Q: The target is a bacterial cupin domain-containing protein, and the binder is an antibody Fv with heavy chain H: and light chain L:, each numbered sequentially.
Target sequence: MSFENKYEVTSFNADINEFKVQAIFNDSYSKEIQILMPKGSMMQEHSAPAPIIVQVLKGEIDFIIDNKANNLKEFDCIRVKANIAHSLIAKDNSIIRLSLFKNDTFSRVCSVKIKQ
Starting binder sequence, the first template: VH: EVQLVQSGAEVKKPGASVKVSCKASGYNILYHIMYWVRQAPGQGLEWIGEILALYNFENFNEKFKSRATLTVDTSTSTAYLELSSLRSEDTAVYYCARVDKEDYWGQGTLVTVSS VL: DIQMTQSPSSLSASVGDRVTITCKASQNVDDPLAWFQQKPGKAPKGLIRSASTLYSGVPSRFSGSGSGTDFTLTISSLQPEDFATYYCQQYYFSQRTFGQGTKVEIK

Computed backbone of the complex, before any changes:
Amino acid sequence: MSFENKYEVTSFNADINEFKVQAIFNDSYSKEIQILMPKGSMMQEHSAPAPIIVQVLKGEIDFIIDNKANNLKEFDCIRVKANIAHSLIAKDNSIIRLSLFKNDTFSRVCSVKIKQ
Amino acid sequence: EVQLVQSGAEVKKPGASVKVSCKASGYNILYHIMYWVRQAPGQGLEWIGEILALYNFENFNEKFKSRATLTVDTSTSTAYLELSSLRSEDTAVYYCARVDKEDYWGQGTLVTVSS
Amino acid sequence: DIQMTQSPSSLSASVGDRVTITCKASQNVDDPLAWFQQKPGKAPKGLIRSASTLYSGVPSRFSGSGSGTDFTLTISSLQPEDFATYYCQQYYFSQRTFGQGTKVEIK
């Protein structure tokens, strides 16, 4: 679906009662996804067909690539190329924003190295 | 063991729709991209689209976007391709595939569109 | 749209021959490039992903190389079971595209 209004205001905040994956924005160029993970829950190994950015808005997760755990706390984020396998384990009740980039614009931006 | 088992051959008239099923076993269909690919008689492979149920993500070949629908029913572990407004040039073998770190293909479904 | 052009369109070879198939992209596709094998009446089978990574169970006589626009599939010593049609596919751009195929026939 295309973004039809001039702007849209929303929140990724929610009660963390159960594991849930829900699209918050769905535009021609990106899909913005809320992931709710109760402590101890996991997302099994998978890959996205497009580049993603994953940010912890609340809580703490381990983001696992190639059997290496990347511990992400509140405000931390990770950028992952398309087709890279990963899994997630919630170390605490967590709210995660996942940005999935539908068109080729993100691929062109990703060819510019960004240091953290 | 992973298997992708597709529905049987279909014969359709122009203007009709077809819905091809692909039942996945041996893995959780929610977490893996499902490709749909077709091959007309004597021709090469043509990508139709892909779906990742985990994120409700769909991506279509623009050629098919107005006529194709991809869905996944996680409770039955079955993916579906629906193609509407069929034409004779849609006659092809249709495949589902999981092609990520591992490679699995359905056996193919022949769809014949003739008047 | 990204066009993937394979060369040659067909070839005849003998068992034991070294076979090289090329795949050229109309634009830079980095390294998301796969190779597939298909025998008549059968579903395709993945050989290589990410330009050079073999799928599990694929014989080591198969290798892939290249990045950007020029890619190569090599069969170091052709076996009887390798007579098939081979396809490249780029999956760098959201519009995934296959090459037109290369038929490898027995001489």
Everything here is computed, not measured: structures come from a prediction model, and each binding change reflects how that model scores the variant's interface. First variant: H:Tyr31 to Phe in CDR-H1, with H:Asp100 to Met in CDR-H3. Tyr31 packs against the target's Met43, Gln44 and His46; Asp100 only grazes its Ser47. Does this pair improve binding?

A: No, it's predicted to be roughly neutral, so the template stays. Phe31 keeps all three of Tyr31's contacts, probably because the aromatic ring remains. Met100 packs on the target's Asn83, and H:Lys101 gains a salt bridge to its Glu45, without a predicted net benefit.

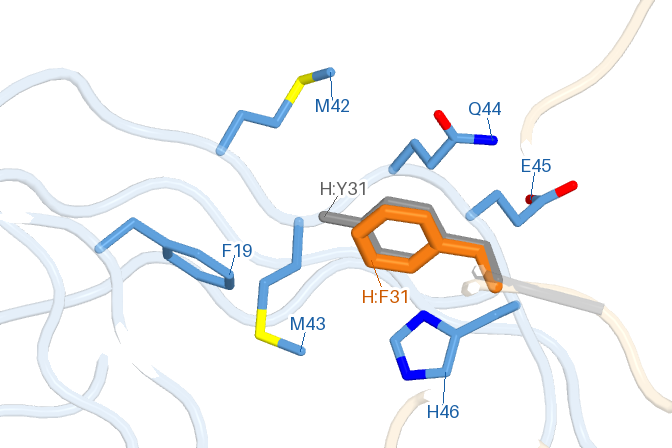
H:Tyr31 to Phe, with the old side chain gray, the new one orange, and the target's Phe19, Met42, Met43, Gln44, Glu45 and His46 blue. Only one of the repeated predictions is pictured each time, with dashes for its possible hydrogen bonds; some don't hold up in repeat predictions, and the text doesn't count them.

Q: Next, from the same template: H:Asn56 to Asp in CDR-H2, H:Asp100 to Met again, and L:Pro32 to Asp in CDR-L1. The backbone of Asn56 hydrogen-bonds to the target's Lys31, Asp100 grazes Ser47, and Pro32 has no steady contact. What do these edits do to binding?

A: They boost it, by prediction, and all three carry forward into a new template. Asp56 keeps the backbone hydrogen bond and adds a salt bridge to Lys31, a natural match of opposite charges. Lys101 also pairs with the target's Glu45. Met100 touches Asn83 only lightly, and Asp32 touches nothing steadily. The gain belongs to the trio; no single edit can claim it.

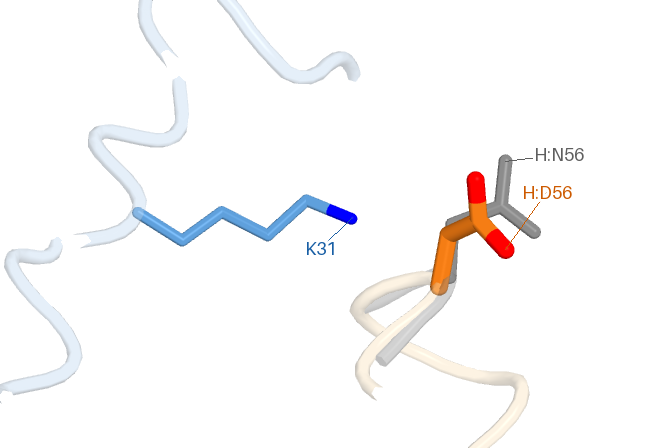
H:Asn56 to Asp, shown with the target's Lys31.

Q: Now H:Tyr31 to Asp, H:Tyr55 to Leu in CDR-H2, and L:Tyr91 to His in CDR-L3. Tyr55 packs on the target's Val21, Ile33, Met43, His46, Leu98 and Leu100, with a backbone hydrogen bond to Lys31 and another hydrogen bond to His46. Tyr31 has its earlier contacts, and Tyr91 brushes Asn83. Does the binder bind better?

A: No, much worse, according to the model, and the template stands. The variant has no reliably placed interface, so its new contacts can't be read. Two tyrosines with broad contacts are gone at once, which may explain the loss, but the edits can't be separated here.

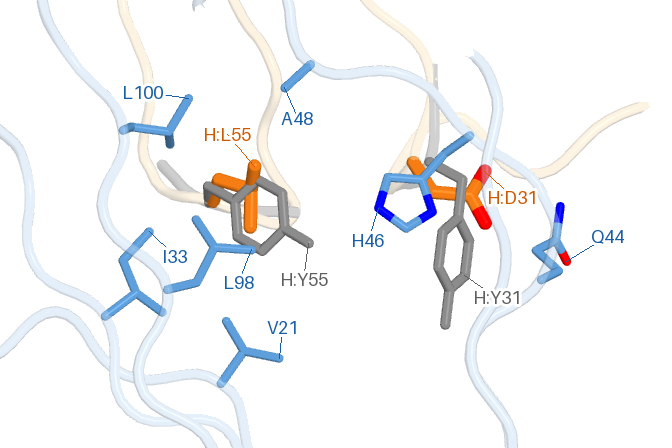
H:Tyr55 to Leu and H:Tyr31 to Asp, laid onto the earlier design's pose, with the target's Val21, Ile33, Gln44, His46, Ala48, Leu98 and Leu100.

Q: Then take H:Tyr55 to Val alone, replacing that same broad set of contacts. Weaker than the template, or stronger?

A: Much weaker, most likely, and the edit is dropped. The model can't place this variant confidently either. With only one edit, the predicted loss is down to position 55: valine is smaller, has no aromatic ring, and can't make tyrosine's side-chain hydrogen bonds.

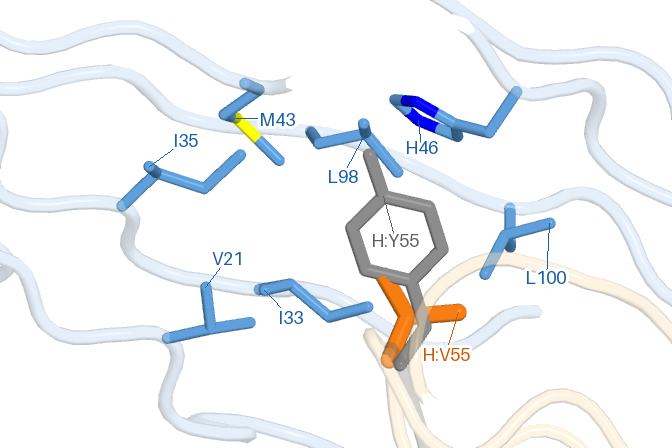
H:Tyr55 to Val, laid onto the earlier design's pose, with the target's Val21, Ile33, Ile35, Met43, His46, Leu98 and Leu100.

Q: What about H:Leu52 to His and H:Leu54 to Val, both in CDR-H2, plus L:Tyr91 to Asn? Leu52 packs on the target's Pro49, Leu54 on Met43 and His46, and Tyr91 brushes Asn83. Does this improve binding?

A: No, the model expects it to make binding far worse, so the template is unchanged. No trustworthy contacts emerge for the new residues. A more polar histidine and a shorter valine both replace leucines on the target's surface, a plausible cause, though the blame can't be divided.

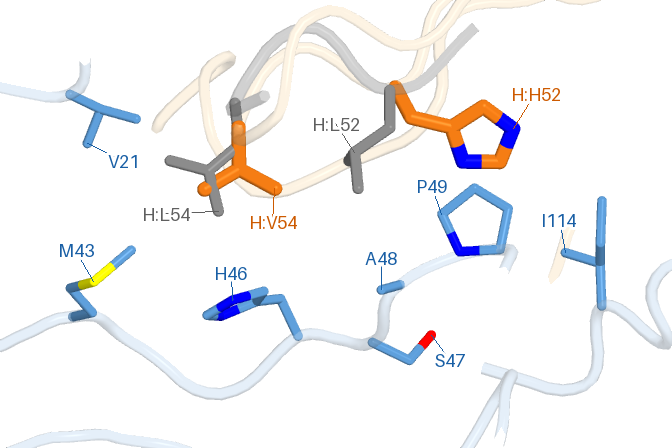
H:Leu52 to His and H:Leu54 to Val, with the target's Val21, Met43, His46, Ser47, Ala48, Pro49 and Ile114.

Q: Next, H:Leu54 to Gly with H:Phe57 to Met, again in CDR-H2. Leu54 packs on the target's Met43 and His46; Phe57 packs on Pro49, Leu100 and Lys102. How does binding change?

A: It erodes badly, by prediction, and neither edit is kept. The binding pose is too uncertain to read. Glycine has no side chain to replace leucine's packing, and methionine has no aromatic ring; either could contribute.

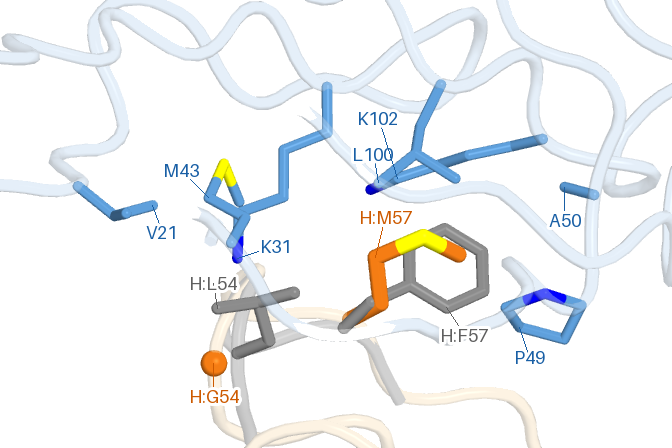
H:Phe57 to Met and H:Leu54 to Gly, laid onto the earlier design's pose, with the target's Val21, Lys31, Met43, Pro49, Ala50, Leu100 and Lys102.

Q: Now H:Glu50 to Arg in CDR-H2, H:Asp56 back to Asn, and L:Phe93 to Asp in CDR-L3. Glu50 lightly touches the target's Pro49, Asp56 bonds to Lys31 through its backbone and a salt bridge, and Phe93 lightly touches Asn103. Does the binder do better?

A: No, much worse in the model's view, so the template keeps Asp56. The new interface is unresolved. Asn56 can't form the charge pair with Lys31, but two other charge-changing edits came with it, so the cause stays open.

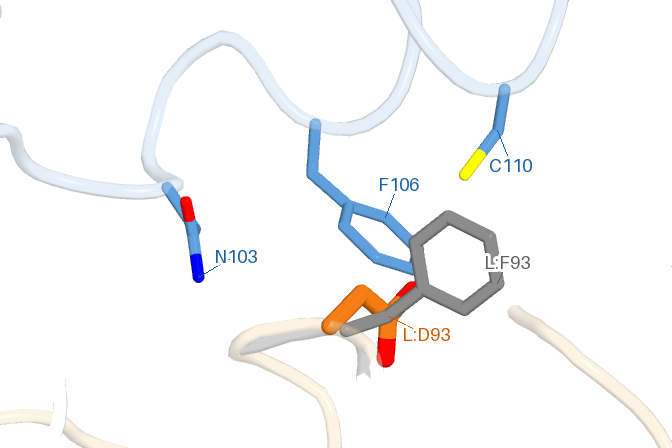
L:Phe93 to Asp, laid onto the earlier design's pose, with the target's Asn103, Phe106 and Cys110.

Q: Back to position 55, with H:Tyr55 to Lys as the only edit. Tyrosine's contacts there are the same as before. Would this variant be weaker or stronger?

A: Far weaker, most likely; the template keeps Tyr55. The model finds no dependable pose. Lysine is long but has no ring, and it would put a positive charge among mostly hydrophobic target residues, a likely mismatch.

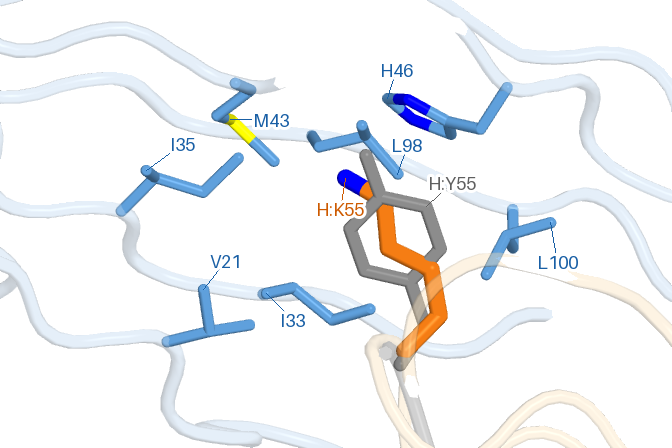
H:Tyr55 to Lys, laid onto the earlier design's pose, with the target's Val21, Ile33, Ile35, Met43, His46, Leu98 and Leu100.

Q: And H:Tyr31 to Met together with H:Tyr55 to Asp? Tyr31 still packs on the target's Met43, Gln44 and His46, and Tyr55 still covers its hydrophobic patch. Does the pair improve binding?

A: No, it is predicted to make binding much worse, and the template holds. Again, no contacts can be assigned with confidence. A small, charged aspartate is a poor substitute for a tyrosine in that patch, which probably matters; what Met31 does by itself remains unknown.

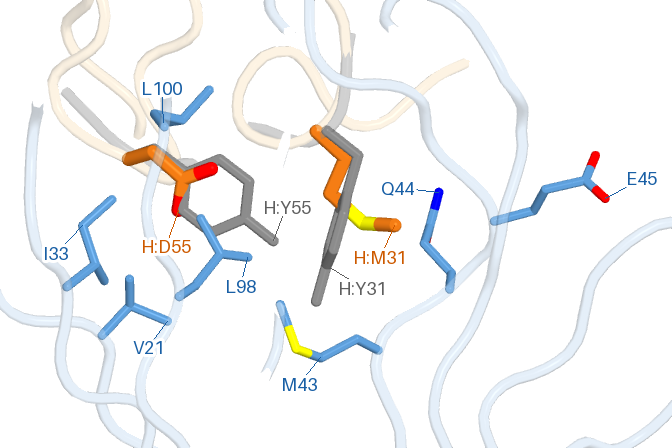
H:Tyr55 to Asp and H:Tyr31 to Met, laid onto the earlier design's pose, with the target's Val21, Ile33, Met43, Gln44, Glu45, Leu98 and Leu100.

Q: Consider H:Met100 to Leu with L:Tyr91 to Asn. Both old residues only skim the target's Asn83. What happens to binding?

A: The prediction leaves it about as it was, so the template doesn't change. Leu100 packs on Asn83, and Asn91 hydrogen-bonds to it through its backbone. H:Phe57 also reaches the target's Lys31 and Ala50. One hydrophobic side chain replaces another at 100, which may be why little changes.

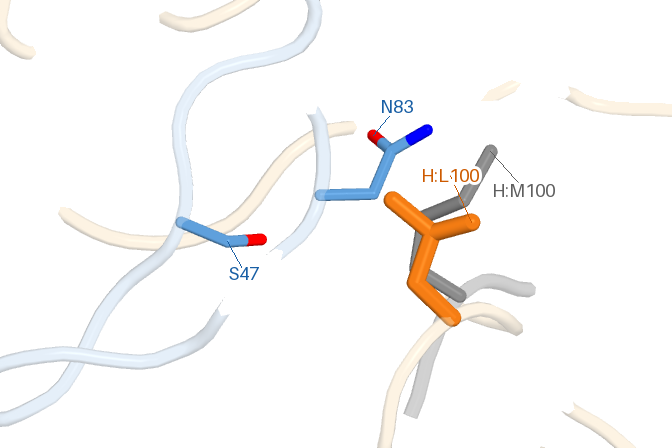
H:Met100 to Leu, with the target's Ser47 and Asn83.

Q: Now a single edit at the end of CDR-H2: H:Asn59 to Val. Asn59 has no steady target contact. Does the binder bind better with valine?

A: Yes, better, by prediction, and Val59 joins the template. It packs on the target's Pro49, a sensible pairing of two nonpolar residues. Nearby, H:Glu50 also packs on Pro49, H:Leu52 on Ala48, and H:Phe57 on Lys31.

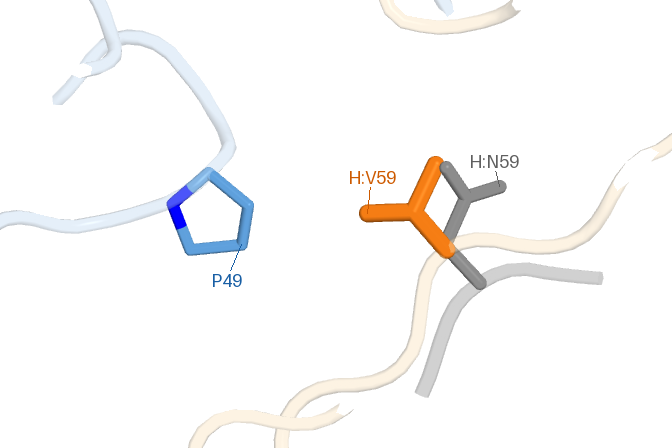
H:Asn59 to Val, shown with the target's Pro49.

Q: From that template, H:Tyr55 to His keeps a ring at the position that covers the target's hydrophobic patch and bonds to Lys31 and His46. Weaker or stronger?

A: Much weaker, most likely, and Tyr55 stays. The model gives no firm placement. Histidine is aromatic but smaller and more polar than tyrosine, so a ring alone seems not to be enough.

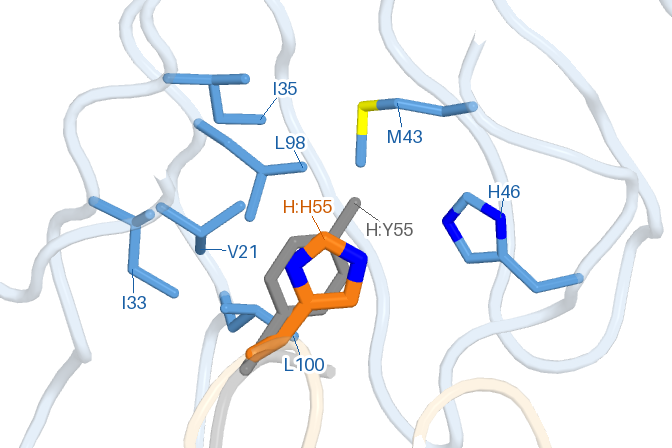
H:Tyr55 to His, laid onto the earlier design's pose, with the target's Val21, Ile33, Ile35, Met43, His46, Leu98 and Leu100.

Q: H:Phe57 to Met now comes alone. Phe57 packs on the target's Lys31, Pro49, Ala50, Leu100 and Lys102. Does the edit improve binding?

A: No, the model predicts worse binding, so Phe57 remains. Met57 still packs on Pro49 and Lys102 but loses the other three. Methionine is hydrophobic too, so the missing aromatic ring is the likelier reason.

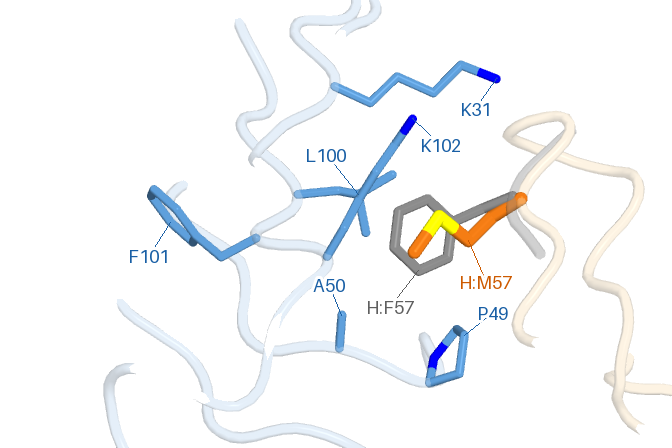
H:Phe57 to Met, with the target's Lys31, Pro49, Ala50, Leu100, Phe101 and Lys102.

Q: And H:Val59 to Asp, replacing the valine that packs on the target's Pro49?

A: It erodes binding, by prediction, and the template keeps Val59. Asp59 makes no steady contact, and the neighboring contacts from Glu50 to Pro49, Leu52 to Ala48 and Phe57 to Lys31 also disappear. A charged side chain probably suits nonpolar Pro49 poorly.

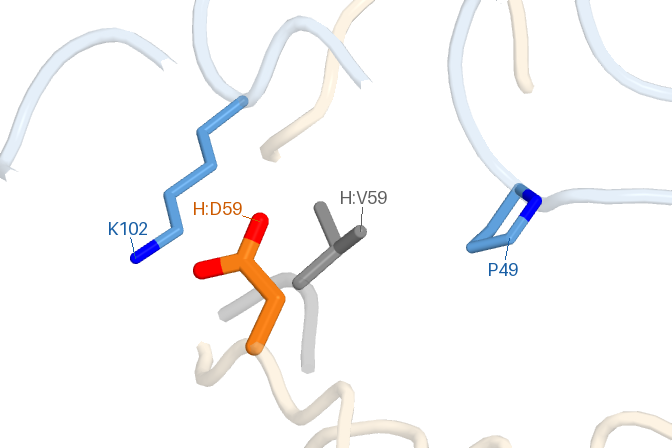
H:Val59 to Asp, with the target's Pro49 and Lys102.

Q: Next, H:Lys101 to Thr in CDR-H3, with L:Ser94 to His and L:Arg96 to Ser in CDR-L3. Lys101 forms a salt bridge with the target's Glu45. Ser94 hydrogen-bonds to Asp104 through both backbone and side chain, and the side chain of Arg96 bonds to the backbone of Pro49 and to Asn83. Is binding better?

A: No, much worse, the model suggests, and all three edits are dropped. His94 gains packing on Pro49, Ala50 and Lys102, plus hydrogen bonds to Pro49 and Lys102, but Thr101 and Ser96 touch nothing steadily. Losing two positively charged side chains and their polar contacts may outweigh those gains, though the edits aren't separated.

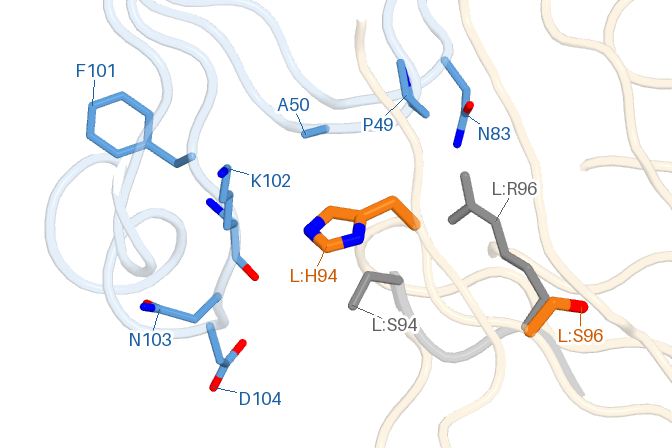
L:Ser94 to His and L:Arg96 to Ser, with the target's Pro49, Ala50, Asn83, Phe101, Lys102, Asn103 and Asp104.

Q: Now H:Met34 to Ile in CDR-H1 and L:Gln95 to Lys in CDR-L3. Neither old residue has a steady target contact. Weaker or stronger?

A: Stronger, most likely, and both edits enter the template. Yet neither new residue touches the target steadily. Elsewhere, Met100 shifts from Asn83 to His46 and Ala85, and L:Asp32 forms a salt bridge with Lys81, while Leu52 and Tyr55 each lose a packing contact. The contacts don't show how the edits produce the gain.

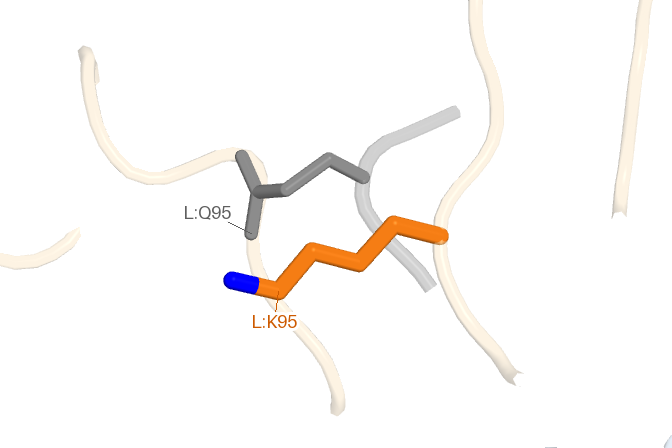
L:Gln95 to Lys, with no target residue close enough to be drawn.

Q: What about L:Phe93 to Thr and L:Ser94 to Gly? Phe93 now packs on the target's Pro51, Phe101, Lys102, Asn103 and Asp104, and Ser94 on Ala50. Does this improve binding?

A: No, it's predicted to be roughly neutral, so the template stays. Thr93 and Gly94 make only light contacts, mainly around Pro49 and Ala82. Why losing Phe93's wider packing costs so little isn't clear from the contacts.

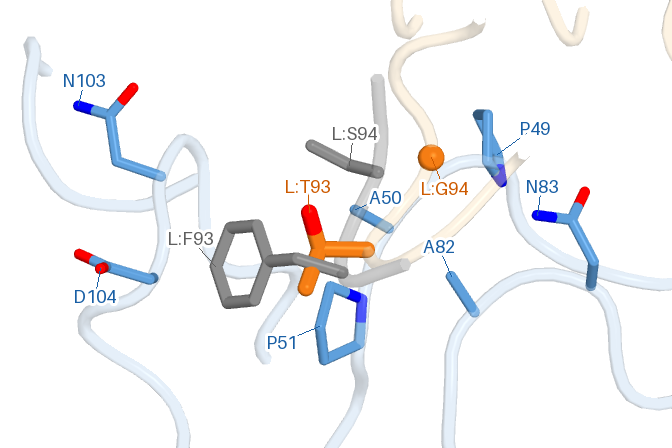
L:Phe93 to Thr and L:Ser94 to Gly, with the target's Pro49, Ala50, Pro51, Ala82, Asn83, Asn103 and Asp104.

Q: Which design ends up best?

A: The template carrying H:Met34 to Ile, H:Asn56 to Asp, H:Asn59 to Val, H:Asp100 to Met, L:Pro32 to Asp and L:Gln95 to Lys. It is predicted to bind far better than the starting design; whether it really binds is unknown.
Final binder sequence: VH: EVQLVQSGAEVKKPGASVKVSCKASGYNILYHIIYWVRQAPGQGLEWIGEILALYDFEVFNEKFKSRATLTVDTSTSTAYLELSSLRSEDTAVYYCARVMKEDYWGQGTLVTVSS VL: DIQMTQSPSSLSASVGDRVTITCKASQNVDDDLAWFQQKPGKAPKGLIRSASTLYSGVPSRFSGSGSGTDFTLTISSLQPEDFATYYCQQYYFSKRTFGQGTKVEIK

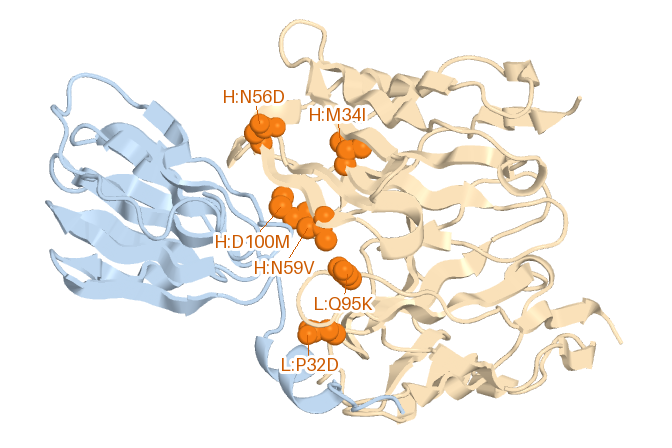
The whole final complex, with the target pale blue, the binder pale orange, and the side chains that differ from the start as orange spheres.

Q: So what does this target want from a binder?

A: The predictions favor a CDR-H2 centered on H:Tyr55, set among the target's Val21, Ile33, Ile35, Met43, Leu98 and Leu100. Valine, lysine and histidine each fail there alone, so avoid smaller, ringless or charged replacements. Keep phenylalanine at H:57, where methionine alone is worse, and a nonpolar valine at H:59 against Pro49, where asparagine and aspartate both rank lower.

Other lessons are less certain. Leucine at H:52 and H:54 looks worth keeping, though it was only changed alongside other edits. At H:31, phenylalanine seems tolerated; aspartate and methionine were never tried without a change at Tyr55. Acidic residues at H:56 and L:32 may suit Lys31 and Lys81, and basic ones at H:101 and L:96 may suit Glu45 and the Pro49–Asn83 region, but no variant isolates any of them. H:100 accepts methionine or leucine, and L:91, L:93 and L:94 look more forgiving, although aspartate at L:93 and histidine at L:94 appear only in variants that fare badly.